# Designing a minibinder against an AsnC family regulator

The target, an AsnC family transcriptional regulator from Actinomycetota (possibly one domain of it): MITGYRATVDLRALNRPVQALLAVRIRPPSREVIEGFKTYLMTLPEVLSVYVVAGSDDFLVHVAVPDVDRLHAFLMDRFSGRREVVDFRSSIIYQHVAGEAIAPLE

The starting binder, 88 residues long: ESERERQRRRNREAAREGLRRAAENGEDAITFNIEGVQYTLPIPPDLDEARRAADAIVRMMAELAGGDEDEYRRLYEEVLERIRERQQ

Computed backbone of the complex, before any changes:
Amino acid sequence: MITGYRATVDLRALNRPVQALLAVRIRPPSREVIEGFKTYLMTLPEVLSVYVVAGSDDFLVHVAVPDVDRLHAFLMDRFSGRREVVDFRSSIIYQHVAGEAIAPLE
Amino acid sequence: ESERERQRRRNREAAREGLRRAAENGEDAITFNIEGVQYTLPIPPDLDEARRAADAIVRMMAELAGGDEDEYRRLYEEVLERIRERQQ
């Protein structure tokens, strides 16, 4: 079932060539806090995708920004001061390779 | 000395320590904290790829932490040497 269509976009053309993957741990990891944080992340224009995960982290967040100064400011302004955020780590993305086709697997 | 100057010094020291730790422990990433934010710069596991990534890694470190790209490059060479030694 196809649930929608998306165009592939060149992030450099959108002035967003610097990418990072954020691993975020929140407290408490209750339904209310998780949903609230998810809703918050969806308001942030820097955010491309949000993944709610199980394990040592609660969220993986893919972001794209114009430059390193903007990445740092974004992280400081939007994550460092939030009560529910226990910690987060930012992994710089050097390369992103998307799959070309989506097909059923056996 | 101003608070800003002290912060810049702390940033550079954090980046240097991250590189030294990666070399000392043979880690697969350089990890350091800049003003409360933890950054991770993965090192490709293949030595030739890790060498080719040096310019990008060193430039990103200088952009994040400030400081001298030549100093970061010298420390990164130590990381590469430790990776090479562990693969033998």
């Amino acid at each position: 079932m196809i649930t929608g269509y998306r165009a592939t976009v060149d992030l450099r053309a959108l002035n967003r060539p610097v990418q990072a993957l954020l691993a975020v741990r929140i407290r408490p990891p209750s339904r209310e806090v998780i949903e609230g944080f998810k809703t918050y992340l969806m308001t942030l224009p820097e955010v491309l995708s949000v993944y709610v995960v199980a394990g040592s982290d609660d969220f993986l967040v893919h972001v794209a920004v114009p430059d390193v100064d903007r990445l740092h400011a974004f992280l400081m302004d939007r994550f460092s001061g939030r009560r529910e955020v226990v910690d987060f780590r930012s992994s710089i993305i050097y390369q992103h390779v998307a799959g070309e086709a989506i097909a059923p697997l056996e | 000395e101003s608070e800003r100057e002290r912060q810049r010094r702390r940033n550079r020291e954090a980046a240097r320590e991250g590189l030294r730790r990666a070399a000392e422990n043979g880690e697969d990433a350089i990890t350091f904290n800049i003003e409360g934010v933890q950054y991770t710069l993965p090192i490709p596991p293949d030595l030739d790829e890790a060498r080719r990534a040096a310019d990008a890694i060193v430039r990103m470190m200088a952009e994040l932490a400030g400081g001298d790209e030549d100093e970061y490059r010298r420390l990164y060479e130590e990381v590469l040497e430790r990776i090479r030694e562990r693969q033998q």

The site on the target combines helix residues V68, D69, L71, H72, L75 and M76, a strand running from F88 to I92, and loop residues S80 and Y94. All structures here are predicted, and each change in binding is judged from a model's assessment of the interface rather than measured. Every mutation is in the binder and is made on the working design, the best one so far.

1. The starting design has no reliable placement on the target, so its contacts are unknown. What does V37G, in its second strand, do? Computed binding goes down, and the binder remains unplaced. Glycine may loosen the strand, though no contacts are available to support that reading.

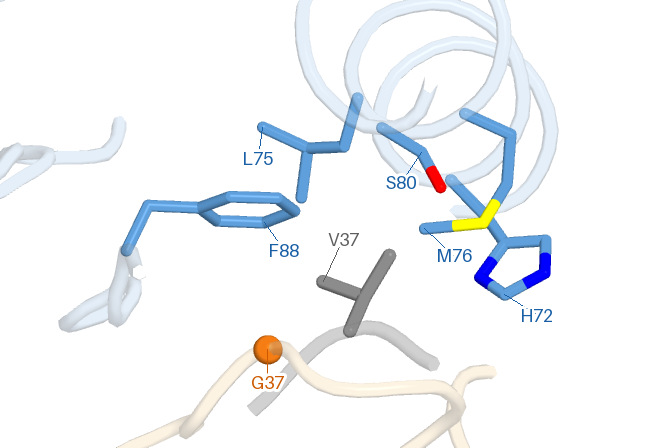
V37G beside target H72, L75, M76, S80 and F88, with the old side chain gray, the new one orange and target residues blue. Throughout, dashed lines are the polar contacts of just the one model drawn; only those that persist from model to model count as bonds in the text.

2. What if E35Y replaces a loop glutamate, also without known partners, with an aromatic ring? This candidate lowers computed binding. The model still cannot position the binder with confidence, so the cause is unclear.

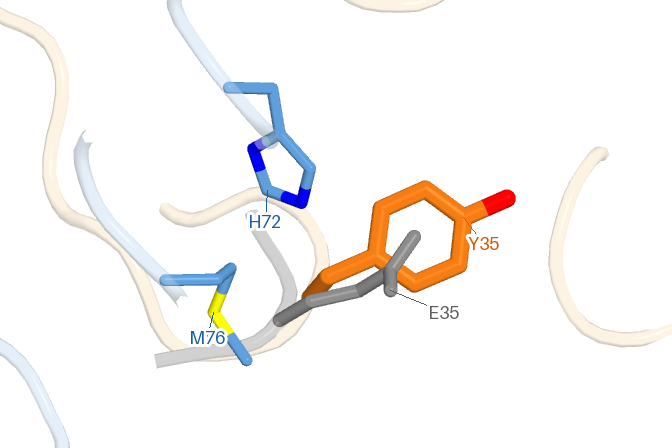
E35Y with target H72 and M76.

3. How does Y39L fare, exchanging a second-strand tyrosine for a smaller aliphatic side chain? Computed binding falls. Either the ring or its hydroxyl might be missed, but neither version gives a dependable complex to inspect.

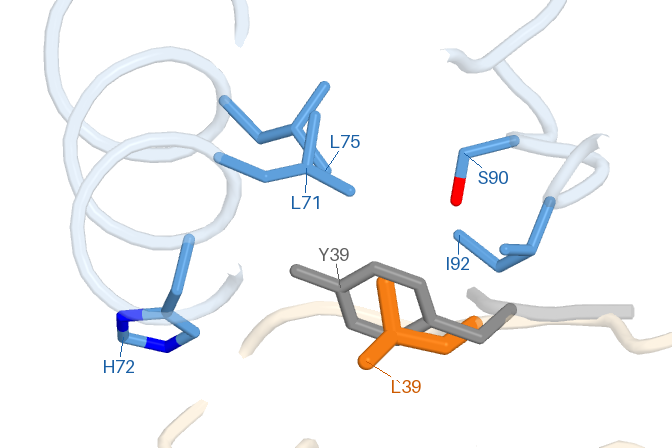
Y39L with target L71, H72, L75, S90 and I92.

4. What comes of combining P42E in the second strand with E63Q and L64E in the second helix? Together they send computed binding down. Placement stays uncertain, and no single mutation can be blamed.

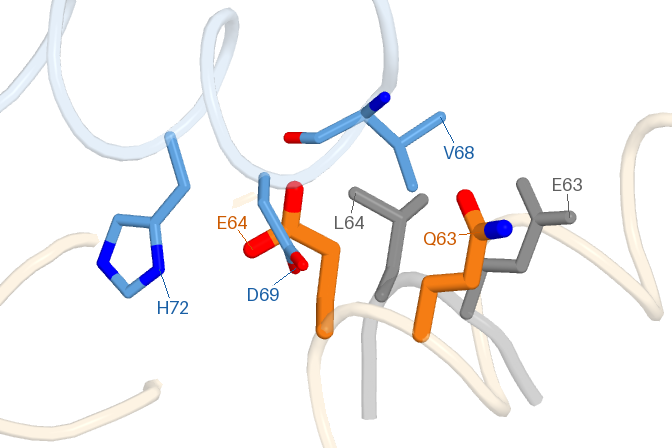
E63Q and L64E near target V68, D69 and H72.

5. Does P42M, which swaps that strand's rigid proline for a flexible methionine, make a difference? Computed binding is about the same, still without a trustworthy complex. The starting sequence remains the working design.

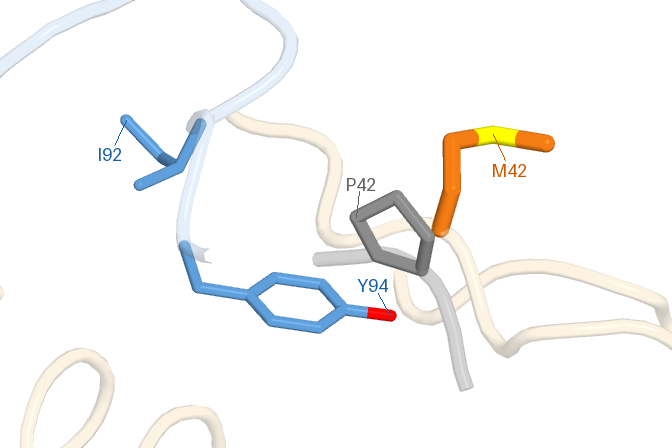
P42M beside target I92 and Y94.

6. What happens when T40F puts a large hydrophobic ring in place of a second-strand threonine? Computed binding hardly moves. The binder again finds no settled position, and the mutation is dropped.

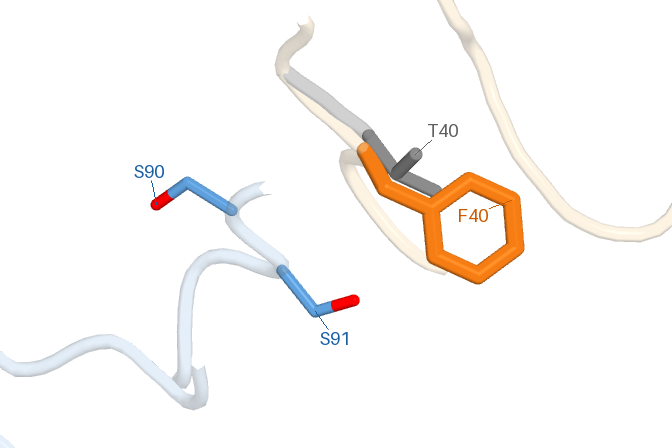
T40F with target S90 and S91.

7. What about T40E, which gives the same position a negative charge? Computed binding goes up, and this candidate becomes the working design. The binder now has a defined position, with the backbone of E40 hydrogen-bonded to the backbone of target S90 and I92, as in paired strands. E40 also rests against target R89 and S91, forming a salt bridge with the first and a hydrogen bond with the second. These polar contacts, which phenylalanine cannot offer, plausibly help align the strands.

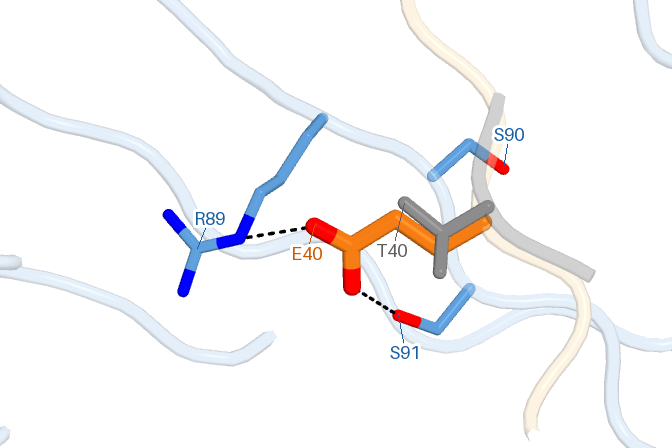
T40E with target R89, S90 and S91.

8. Binder P42 lies against target Y94. What does P42A change? Computed binding holds roughly level, so proline stays. The alanine's backbone forms a hydrogen bond to Y94, which may offset the lost packing.

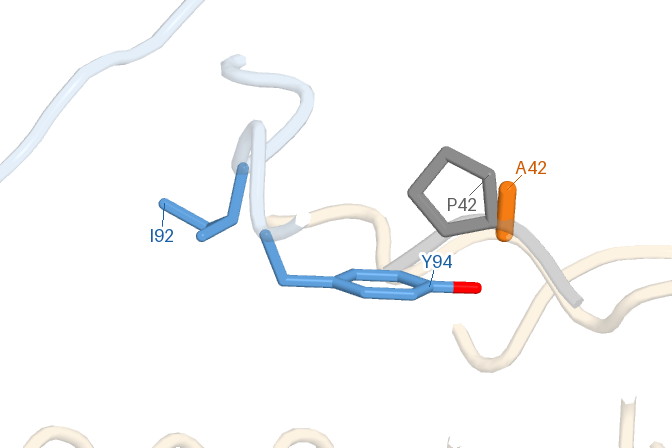
P42A beside target I92 and Y94.

9. Binder Y39 hydrogen-bonds to target H72 and touches L75 and S90. In the binder's second helix, I57 meets target Y94, while L64 meets target V68 and I92. How do Y39S, I57Y and L64M fare together? Computed binding drops, and the binder loses its reliable placement. Serine probably leaves a gap where the ring sat, although either helix mutation could contribute.

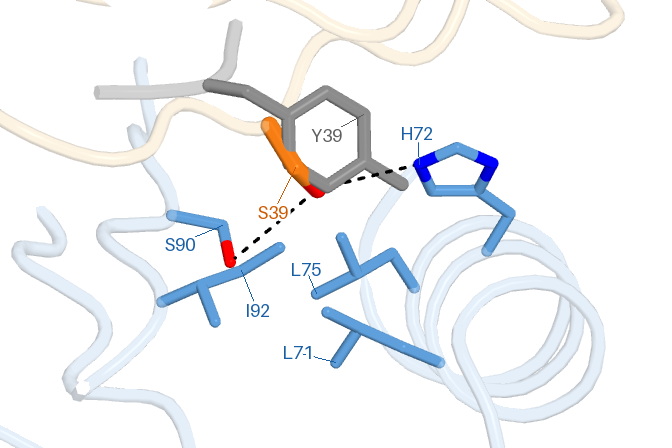
Y39S with target L71, H72, L75, S90 and I92.

10. Binder I34, in the first strand, touches target H72; binder V37 sits against target H72, L75, M76 and F88; and binder E63 touches target V68. What follows from I34V, V37I and E63R? Computed binding rises, and all three are kept. V34 and I37 retain the same partners, while R63 keeps V68 and adds packing and a salt bridge with target D69. Elsewhere, binder E35 gains packing and a hydrogen bond with target H72, and binder P42 reaches target I92. Binder E40 stops packing against target R89, though their salt bridge persists. A positive charge should suit D69, and isoleucine may fill the hydrophobic patch more fully, but their contributions cannot be separated.

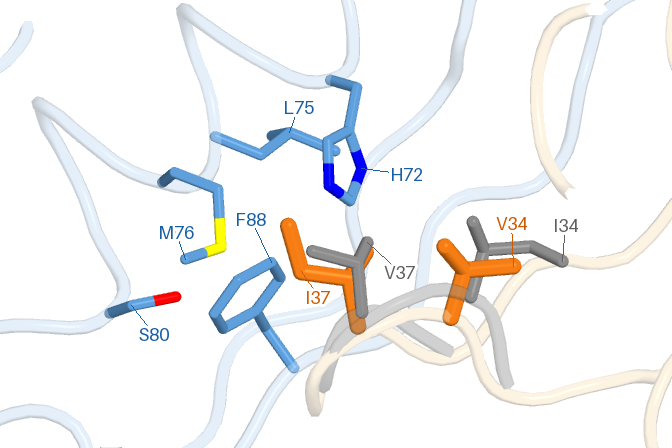
V37I and I34V with target H72, L75, M76, S80 and F88.

11. Binder Q38 leans on target R89 and shares a backbone hydrogen bond with target S90. What does shortening it by one carbon, Q38N, do? It takes computed binding down. N38 preserves both contacts, while binder E35 no longer packs against target H72. That indirect loss may matter, but the contacts at position 38 do not explain the result.

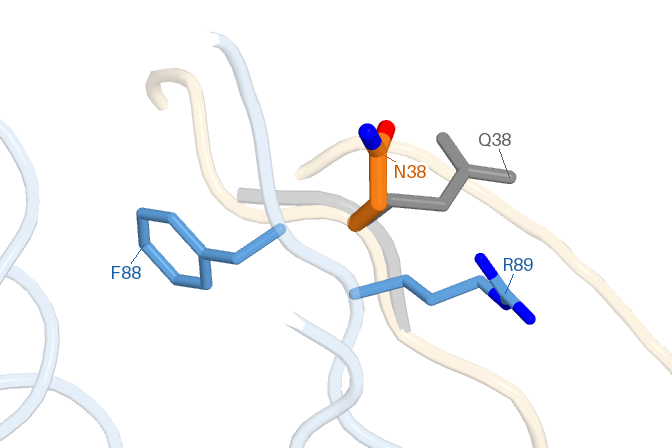
Q38N beside target F88 and R89.

12. Binder E35 touches target H72 and hydrogen-bonds to it. What does shortening it by one carbon, E35D, do? Computed binding climbs, and the mutation joins the working design. D35 keeps both interactions and also contacts target M76. A compact acid seems to fit against this helix better than the longer glutamate or the bulky tyrosine tried earlier.

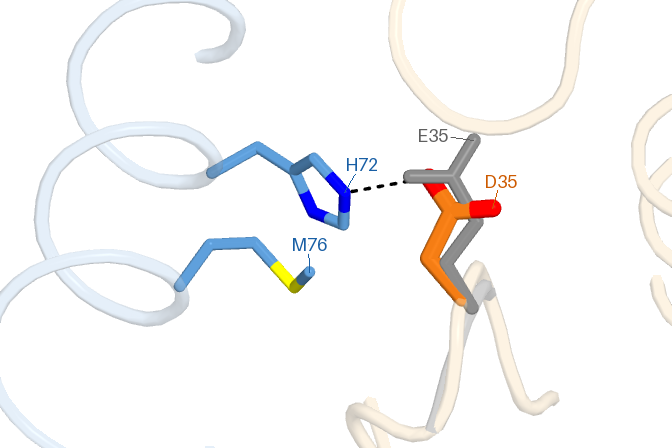
E35D with target H72 and M76.

13. Binder V34 contacts target H72, binder Q38 contacts target R89 and S90, and binder L64 contacts target V68. What is the effect of V34H, Q38E and L64T? Computed binding goes down sharply, leaving no dependable complex. Glutamate might be expected to suit R89, but making two hydrophobic positions more polar may disturb the interface or the binder's fold. The individual effects are unresolved.

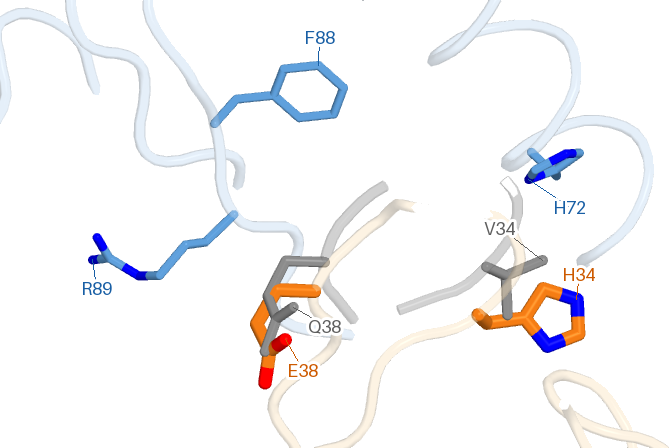
Q38E and V34H with target H72, F88 and R89.

14. Binder E5 and A14, in the first helix, have no consistent target partners. Binder E40 pairs with the target strand, engaging R89 and S91 as well, and binder P42 touches target I92 and Y94. Where do E5A, A14S, E40T and P42A lead? Computed binding goes up, and all four carry forward. T40 keeps the backbone bonds to target S90 and I92 and the packing against S91, but gives up the R89 salt bridge and the S91 hydrogen bond. A42 touches only Y94. These losses do not account for the gain. Threonine and alanine may make a more regular strand, or the helix mutations may act indirectly. The glutamate that helped the unplaced binder appears dispensable in this setting.

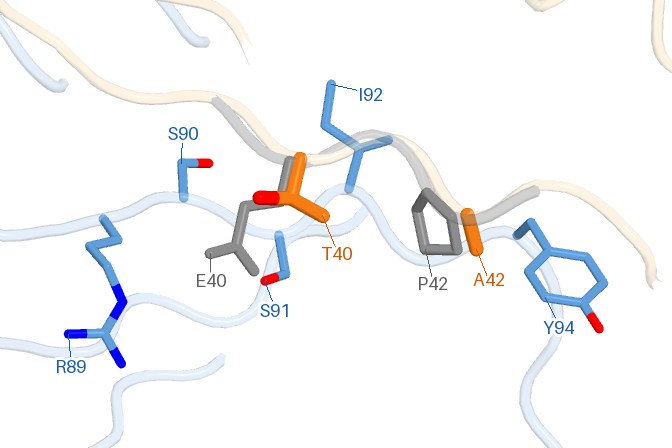
E40T and P42A with target R89, S90, S91, I92 and Y94.

15. Binder Y39 nestles among target L71, H72, L75, S90 and I92, with a hydrogen bond to H72. Binder V34, L41 and L64 touch target H72, I92 and V68, respectively. How does a candidate with V34A, Y39F, L41Y and L64M do? Computed binding falls steeply, and the binder's position becomes uncertain. Phenylalanine lacks tyrosine's hydrogen-bonding hydroxyl, alanine may leave a cavity, and Y41 may crowd I92, but none of these explanations is tested alone.

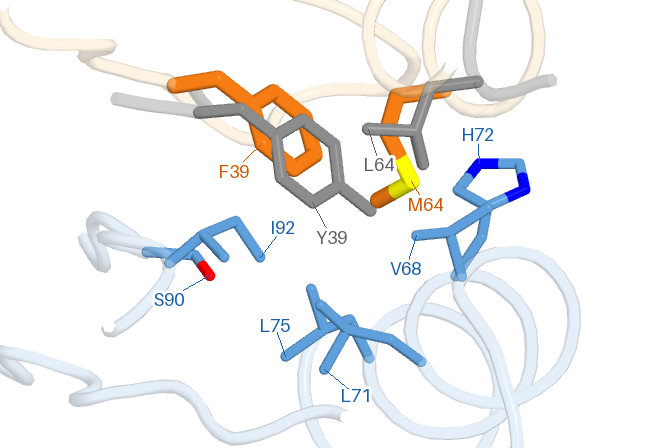
Y39F and L64M with target V68, L71, H72, L75, S90 and I92.

16. Binder L64 touches only target V68. What happens when L64F enlarges it? Computed binding declines, so leucine stays. F64 reaches target L71 and I92 as well as V68, so a wider set of contacts need not mean a better fit. The ring may strain the packing nearby.

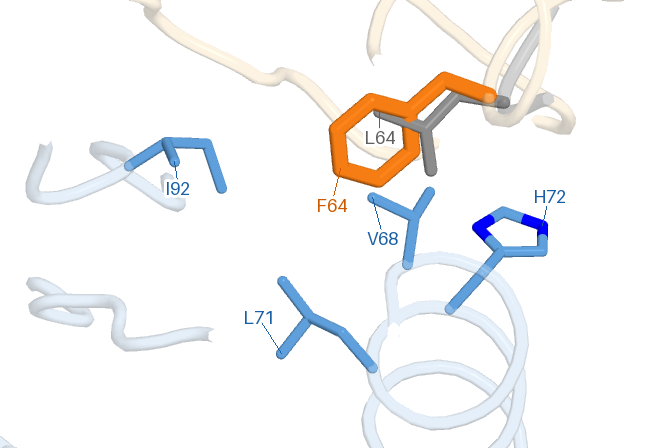
L64F with target V68, L71, H72 and I92.

The best design overall is candidate 14: ESERARQRRRNRESAREGLRRAAENGEDAITFNVDGIQYTLAIPPDLDEARRAADAIVRMMARLAGGDEDEYRRLYEEVLERIRERQQ

It differs from the start by E5A, A14S, I34V, E35D, V37I, P42A and E63R, with position 40 back to threonine. Its computed binding is far higher, and its interface is predicted with confidence.

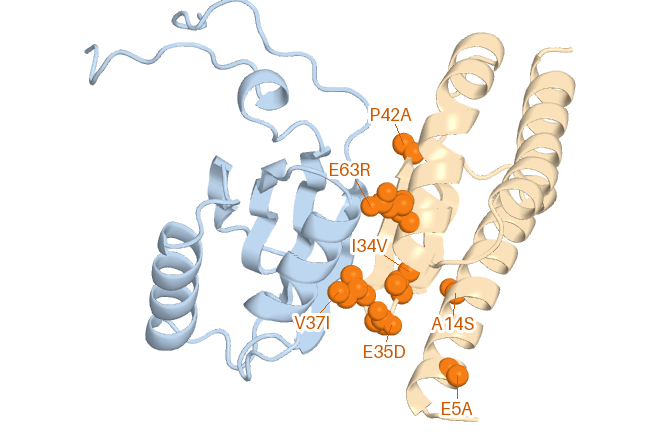
The final complex, with the target pale blue, the binder pale orange and side chains that differ from the start as orange spheres.

The predictions favor a binder strand that pairs with the target strand, with binder Q38 and T40 making backbone hydrogen bonds to target S90, and T40 also to I92. Position 38 prefers glutamine to asparagine, while position 40 accepts threonine or glutamate, depending on its surroundings. Along that strand, the favored design puts hydrophobic I37 against target L75, M76 and F88, hydrogen-bonding Y39 beside target H72, and L41 on target I92. Small side chains, A42 and nearby P44, meet target Y94.

Against the target helix, the predictions favor compact V34 and a short acid, D35, by target H72. Binder M60 and L64 cover target V68 with nonpolar side chains, and positively charged R63 faces target D69, though its benefit is never isolated. The predictions disfavor glycine at binder position 37, tyrosine at 35, and replacing Y39 or L64: every candidate that alters either of those two lowers computed binding, although most carry other mutations too.